# Side-chain swaps in a minibinder against an AhpD-family protein

A histidine sat beside a hydrophobic patch on the target, a bacterial alkylhydroperoxidase-like protein of the AhpD family, and its neighbourhood formed a pocket for the 81-residue minibinder. All structures and binding outcomes here came from computation, not measurement.

Target sequence: MTRIKLSNYGNSAFEKLIGHNKNILDKWNELEVTLFTSSSLSTELLEQVRRTIAFENECEYCMVKGGKVDPYQTDEKINLAIAFAQIFSINHKDISNKHFELLKEEFTDKEISELCTFISFISSSQKLGRIYNLTEEYQQNKVTSMKELT

Starting binder: NLKEELARFKLMKKKLEKAEKTFKEKLKKVMSKGDPDEIKIKGGKSNFKAKAKMYVIVLQELSDKKYDVDKKIDEITKEAQ

Computed backbone of the complex, before any changes:
């Protein structure tokens, strides 16, 4: 049972909770699509980062149904993004100028801006899902959304 | 007052110690996954090096912050005596 009533706008419980204000839901969905499809960052990088953040915010048991982070990932750009997302998820206040210097070895300023925005958006989505007590619903919706975008 | 200031720095120290434990465990796991040279992966060393570099930066900065907090605690404790 949801903590507040579902609205009439949206295709999932998550969206219907945001959709009490339809304009906010429309912009939320538009931003999500843009972050996944208009990025200079590869789809593989974005998916590995998303899975990393989901792992850090979910219990290990809940991770069985989602995609897993590749422990043998060899792409240096992807591995830097994964480590950065892990630090952000544990405590974003531990990120410093030295971390950004490290990112600049593999990323342009444009790519770093896109990465930080993506991480922040995914983290906010997961926080909404958690405060509405929709952890499993959120995971299912994100997987569905990725399939729809591909 | 000195009592309130001392309590604030002691709480800050506890938060720094918790963060340090977390990132020490993360670094330990990365280092225990074996020598990157023995793993058959493209560019193999960069995977473990990138994660290790990120965690080491956090740990170094936490260590610096702990040193400063410990100095403040010592100063306040001496002033209260």
């Amino acid at each position: 049972m949801t903590r507040i009533k579902l609205s009439n706008y949206g295709n999932s419980a998550f969206e219907k909770l945001i959709g009490h204000n339809k304009n906010i839901l429309d912009k939320w969905n538009e931003l999500e699509v843009t972050l996944f499809t208009s990025s200079s960052l590869s789809t593989e990088l974005l998916e590995q980062v998303r899975r990393t953040i989901a792992f850090e915010n979910e219990c290990e048991y809940c991770m069985v149904k989602g995609g897993k982070v590749d422990p043998y990932q060899t792409d240096e750009k992807i591995n830097l993004a994964i480590a950065f997302a892990q630090i952000f998820s544990i405590n974003h206040k531990d990120i410093s100028n030295k971390h950004f210097e490290l990112l600049k070895e593999e990323f342009t300023d444009k790519e770093i801006s896109e990465l930080c925005t993506f991480i922040s958006f995914i983290s906010s989505s997961q926080k909404l899902g958690r405060i509405y007590n929709l952890t499993e619903e959120y995971q299912q919706n994100k997987v569905t959304s990725m399939k729809e975008l591909t | 007052n000195l009592k309130e200031e001392l309590a604030r720095f002691k709480l800050m120290k506890k938060k720094l110690e918790k963060a340090e434990k977390t990132f020490k465990e993360k670094l330990k796991k990365v280092m225990s996954k074996g020598d990157p040279d023995e793993i058959k992966i493209k560019g193999g060393k960069s995977n473990f090096k990138a994660k290790a570099k990120m965690y080491v930066i956090v740990l170094q900065e936490l260590s610096d912050k702990k040193y400063d907090v410990d100095k403040k605690i010592d100063e306040i404790t001496k002033e209260a005596q």

The binder's second helix lay across the site, placing M54 in the pocket by target H99, while its first helix touched target I87 and I90. Each design was compared with the working design, the best up to that point.

## Design 1: M to F at position 54

Under this swap, the predicted interface became weaker. Binder M54 had nestled among target L80, A83, F84, I87, H99, L102 and L103, with a backbone hydrogen bond to H99. Phenylalanine gave no reliable placement, perhaps because a rigid ring could not follow the pocket's shape.

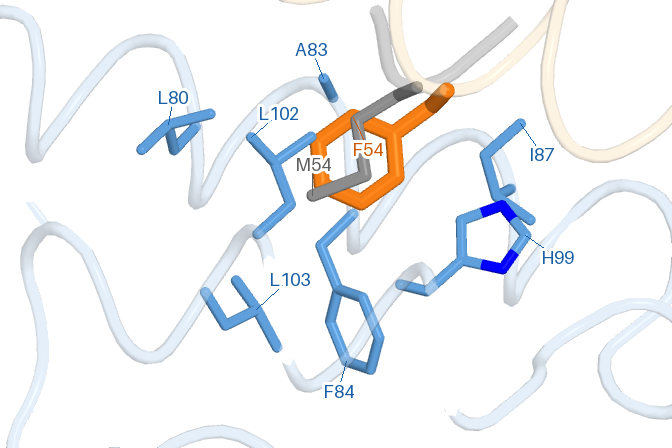
M to F at position 54 near target F84, I87 and H99, with the old side chain gray, the new orange and target residues blue. Only one of the repeated predictions is pictured each time, with dashes for its possible hydrogen bonds; the description keeps to bonds found in a majority of the models.

## Design 2: M to I at position 54

Per the model, isoleucine probably lowered affinity. Again, no dependable structure replaced methionine's contacts. Both substitutes were hydrophobic, suggesting that the pocket also needed a flexible, unbranched chain.

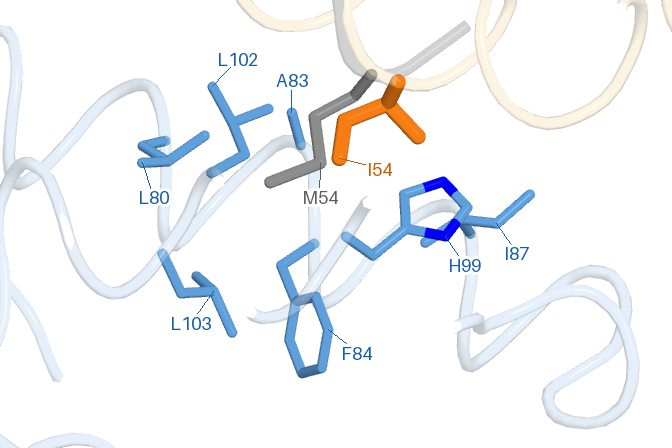
M to I at position 54 near target L80, F84 and H99.

## Design 3: E to K at position 38, N to Q at position 47

Together, these swaps amounted to a predicted improvement. Binder position 38 made no lasting contact either way. N47 had hydrogen-bonded to the backbone of target Q73, whereas the longer Q47 bonded to the target's D70 backbone and N79. Binder S46 also gained a bond to N79. Both swaps entered the working design.

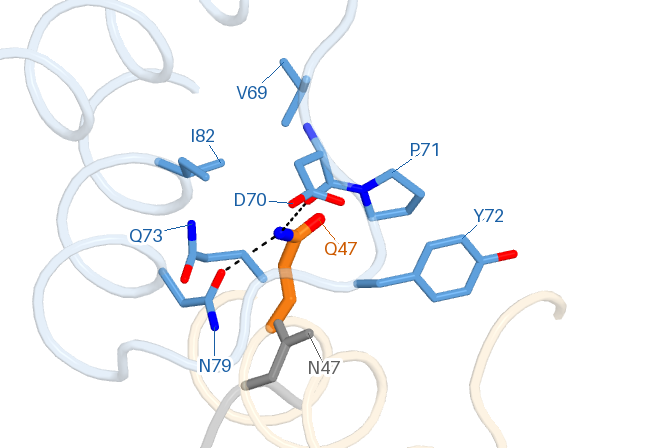
N to Q at position 47 near target D70, Q73 and N79.

## Design 4: S to R at position 46, L to Y at position 62

This variant was predicted to bind about as tightly as the working design. Binder Y62 hydrogen-bonded to target D94, which leucine had only grazed. However, R46 lost serine's bond to target N79, and binder Q47 lost its hydrogen bonds too. Gains and losses may have cancelled, and neither swap was kept.

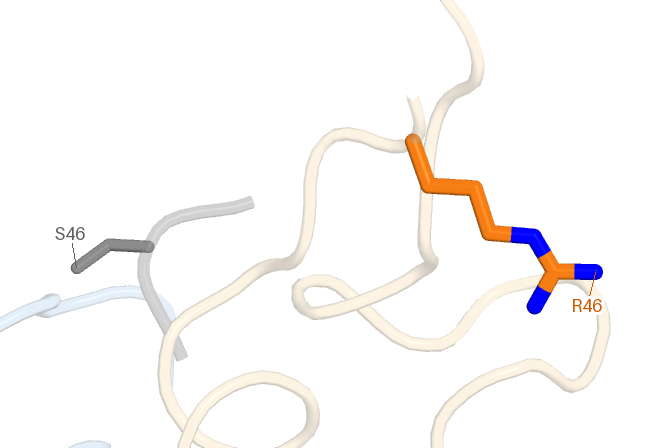
S to R at position 46, with the old binder overlaid on the new pose and no target residue near enough to draw.

## Design 5: T to M at position 22, G to T at position 43

Checked in silico, the pair looked like a downgrade. Binder M22 leaned more fully on target I90, and T43 bonded to the backbone of target Y72, which glycine had merely brushed. Yet binder K26 lost its salt bridge to target E56, and F23 left target I87. The new contacts apparently did not compensate.

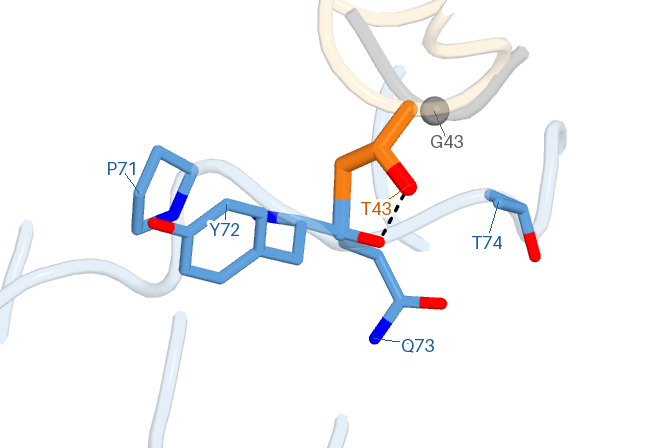
G to T at position 43 beside target P71, Y72, Q73 and T74.

## Design 6: Q to N at position 47

With asparagine restored, predicted affinity fell. The binder shifted, and the shorter amide bonded to the backbones of target T74 and E76 instead of to D70 and N79. Since binder K38 stayed in place, this reversal supported crediting glutamine for the gain in design 3.

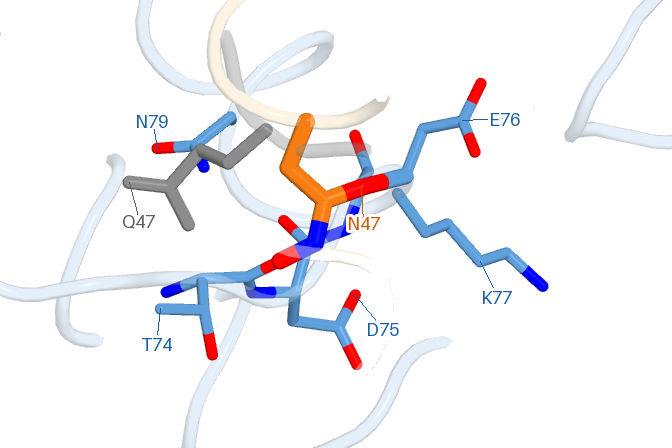
Q to N at position 47 near target T74, E76 and N79, with the old binder overlaid on the new pose.

## Design 7: G to I at position 44

Under this swap, the modelled interface became far stronger. Glycine had scarcely reached target P71 and Y72, while isoleucine rested against Y72, plausibly giving its ring a nonpolar partner. The binder's first helix also changed contacts: F23 left target I87, I90 and D94, M12 took over I87 and I90, and R8 formed a salt bridge with D94. Either change could have contributed, and I44 joined the working design.

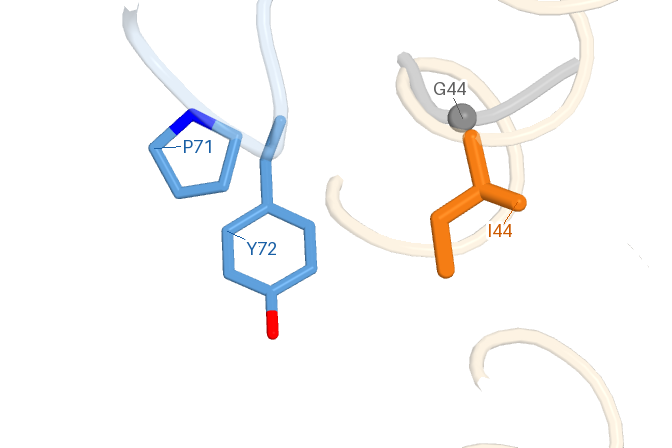
G to I at position 44 beside target P71 and Y72.

## Design 8: E to Y at position 4, Q to Y at position 47

According to the model, these swaps probably cut affinity sharply. Binder position 4 lost its faint touch on target K93. Y47 gave up glutamine's contacts with target D70 and Y72 to lie against target V64, N79 and I82. Binder F23 returned to target I87 and I90, while the R8 and M12 contacts vanished.

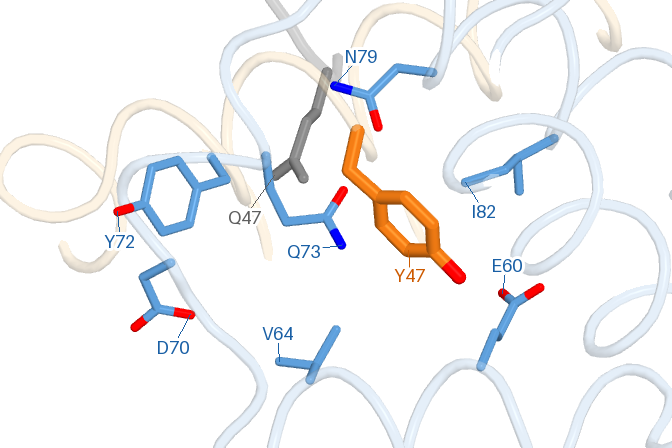
Q to Y at position 47 near target V64, N79 and I82.

## Design 9: Q to D at position 47, Y to Q at position 55

The computed result was a major setback. Binder D47 lost the bond to target D70 and hardly engaged its neighbours, perhaps being too short or unwelcome as a charge. Q55 kept tyrosine's bond to target Q86 but not its packing on Q86 and I87. The binder moved, again losing its R8 and M12 contacts.

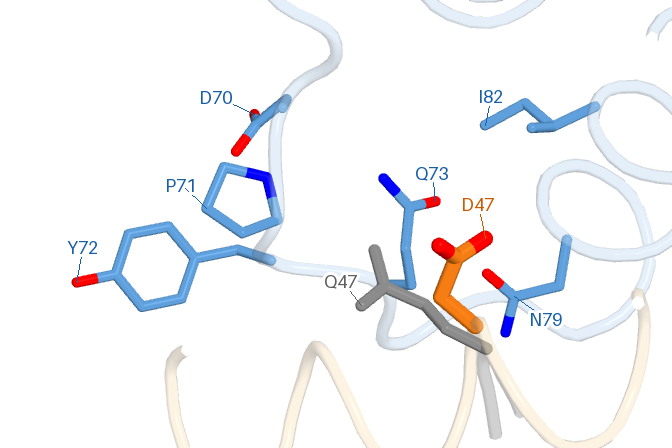
Q to D at position 47 near target D70, Y72 and N79.

## Design 10: I to E at position 39, K to F at position 65

This variant was predicted to bind more tightly than the working design. Binder E39 settled against target T74, which isoleucine had only skimmed, while loop position 65 had no stable contact before or after. Binder K26 gained a bond to the backbone of target P71, and I57 reached target L102. Neither swap could be credited alone, and both were carried forward.

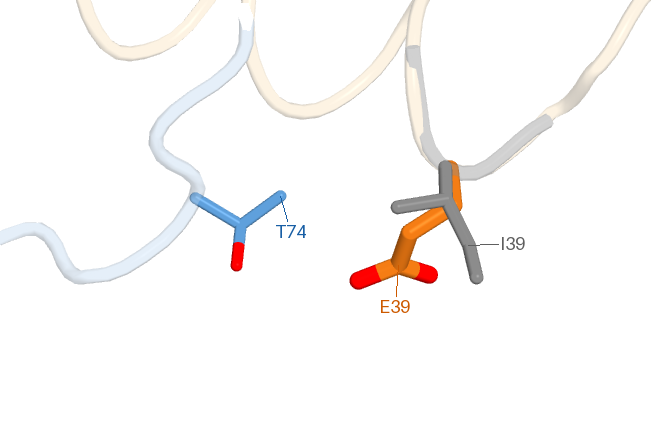
I to E at position 39 beside target T74.

## Design 11: L to I at position 11, S to P at position 46

In silico, this looked like a severe downgrade. Binder I11 lost leucine's contact with target I90, and P46 lost serine's bond to target N79. Proline lacks a backbone amide hydrogen and may have disturbed the second helix. The binder shifted, and its R8 and M12 contacts disappeared.

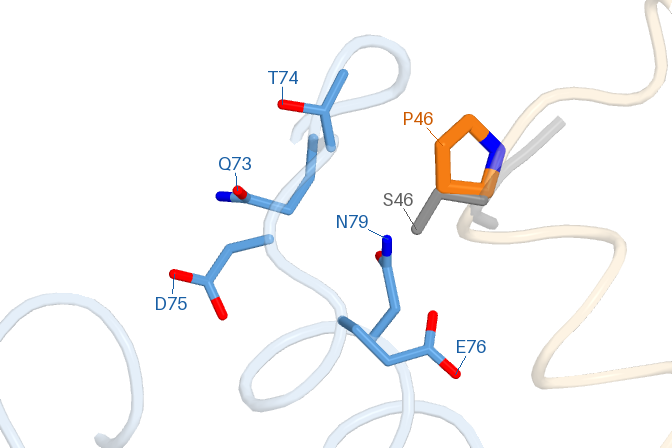
S to P at position 46 near target E76 and N79.

## Design 12: Q to Y at position 47, K to Y at position 53

With both tyrosines, expected affinity dropped steeply. Binder Y53 touched target L102 as lysine had. Y47 traded target D70 and Y72 for V69 and P71, and binder Y55 lost its bond to target Q86. Y47 had now featured in two large losses, suggesting excess bulk, though it was never tested alone.

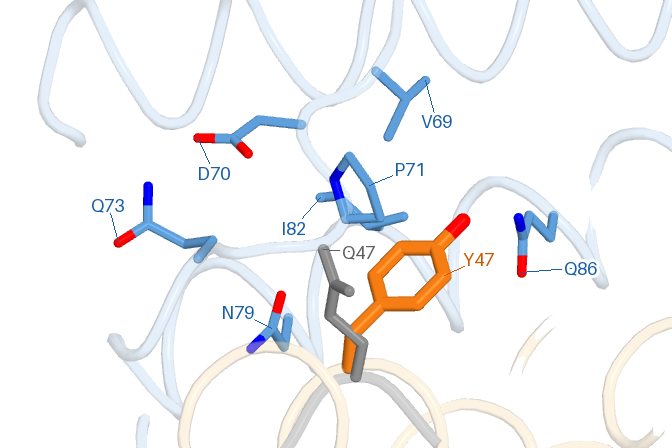
Q to Y at position 47 near target V69, P71 and N79.

## Design 13: K to L at position 40, A to Q at position 50

Under these swaps, the predicted interface weakened. Binder L40 preserved lysine's contact with target Y72. Q50 kept alanine's packing on target N79 and L80 and added a bond to target E76. However, binder M54 lost target L103, and E39 and K42 lost target T74. The larger residue at 50 may have lifted the helix.

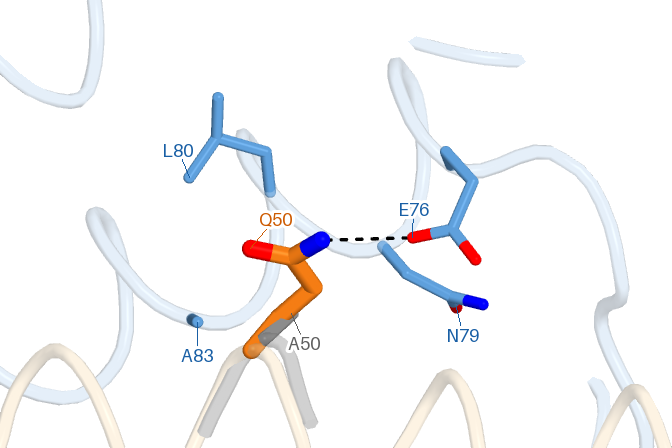
A to Q at position 50 near target E76, N79 and L80.

## Design 14: K to L at position 53

Per the model, leucine probably left affinity unchanged. Both side chains lay against target L102, suggesting that lysine's hydrocarbon stem already sufficed. Binder E39 lost target T74 at no apparent cost, and K53 stayed.

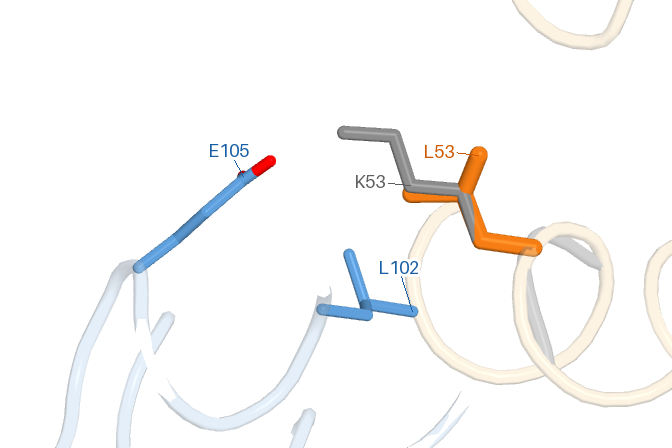
K to L at position 53 near target L102 and E105.

## Design 15: E to Q at position 39, K to M at position 40

The prediction for this pair was neutral. Binder Q39 loosened glutamate's contact with target T74, while M40 replaced lysine against target Y72. Neither charge seemed essential, and the working design stood.

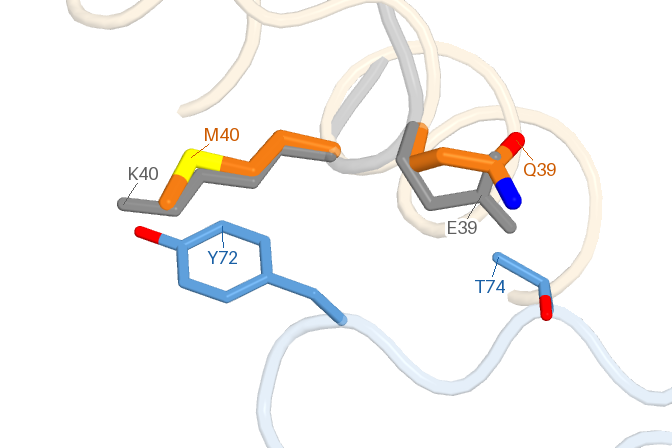
E to Q at position 39 and K to M at position 40 beside target Y72 and T74.

## Design 16: Q to L at position 47

The leucine variant was predicted to match the working design. It gave up glutamine's bond to target D70 and contact with Y72, but packed against target N79 and I82. That bond therefore looked replaceable, with a medium-sized, uncharged side chain perhaps mattering more. Q47 was retained.

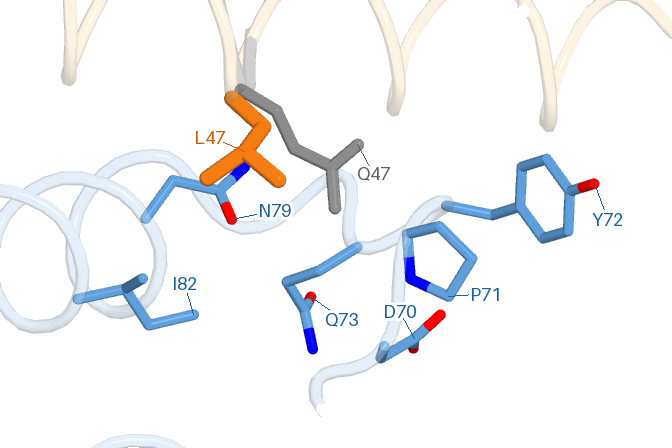
Q to L at position 47 near target D70, N79 and I82.

## Design 17: S to Q at position 46, Y to Q at position 55

Checked computationally, this looked like a wash and was not adopted. Binder Q46 exchanged serine's bond to target N79 for packing on E76 and N79. Q55 lost tyrosine's hold on target Q86 and I90 and only grazed I87. This tolerance pointed toward D47 in design 9 and away from the lost serine bond in design 11.

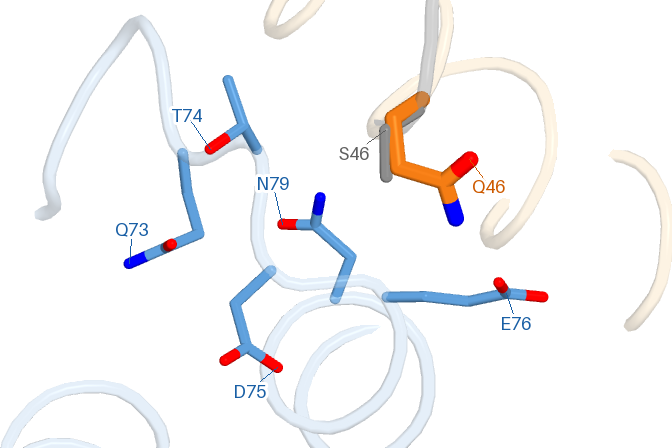
S to Q at position 46 near target E76 and N79.

## Design 18: G to V at position 43, E to Y at position 61

With these swaps, predicted affinity fell a long way. Binder V43 pressed on target Y72 and T74, where glycine had barely made contact. Y61 lost glutamate's packing on target S96 and its salt bridge with target K98. Crowding at the loop, the missing charge pair or both could have been responsible.

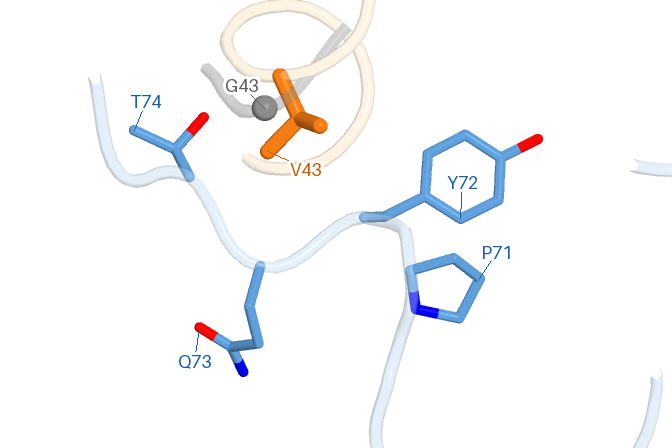
G to V at position 43 beside target Y72 and T74.

## Design 19: I to V at position 57

Under this swap, the modelled interface was neither stronger nor weaker. The smaller valine kept target K98 and H99 but lost L102, while binder K53 gained a possibly compensating salt bridge with target E105. I57 stayed.

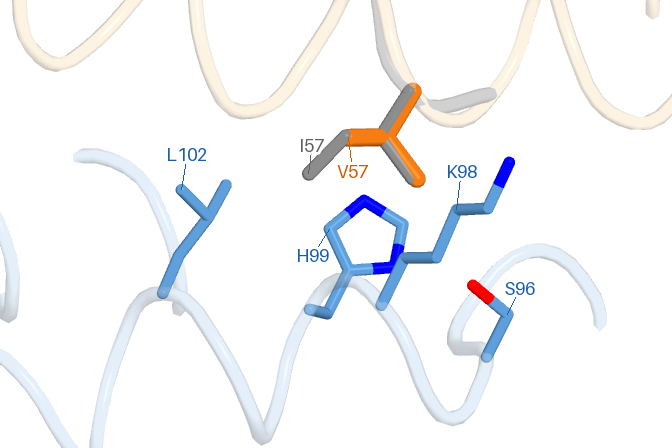
I to V at position 57 near target K98, H99 and L102.

## What the target wanted from a binder

Design 10 was the best overall, with a confident predicted interface ranked far above the start. It carried E to K at position 38, I to E at 39, G to I at 44, N to Q at 47 and K to F at 65.

Final binder: NLKEELARFKLMKKKLEKAEKTFKEKLKKVMSKGDPDKEKIKGIKSQFKAKAKMYVIVLQELSDFKYDVDKKIDEITKEAQ

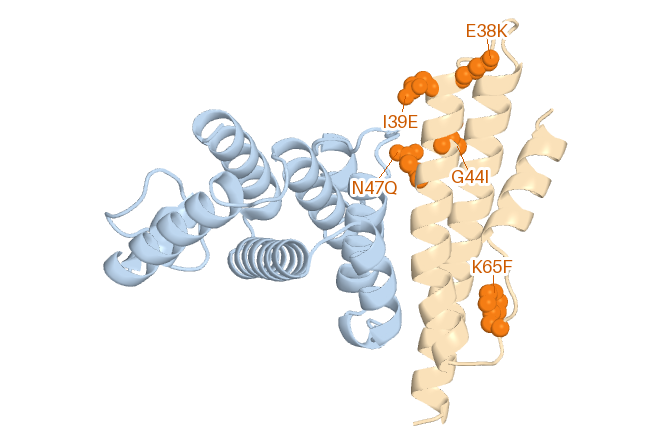
The final complex, with the target pale blue, the binder pale orange and changed side chains as orange spheres.

The predictions favored flexible methionine at binder position 54 in the pocket by target H99, hydrophobic isoleucine at 44 against target Y72, and glutamine or leucine at 47 beside target N79. The best models also placed binder L11 and M12 on the target's I87 and I90 patch, and paired binder R8 and E61 with target D94 and K98. Binder positions 39, 40, 53, 55 and 57 tolerated some substitutions.

The predictions disfavored phenylalanine or isoleucine at binder position 54 and asparagine at 47. Less certainly, because the evidence came from paired swaps, they argued against tyrosine or aspartate at 47, proline at 46, tyrosine at 61, and enlarging the small residues at 43 and 50.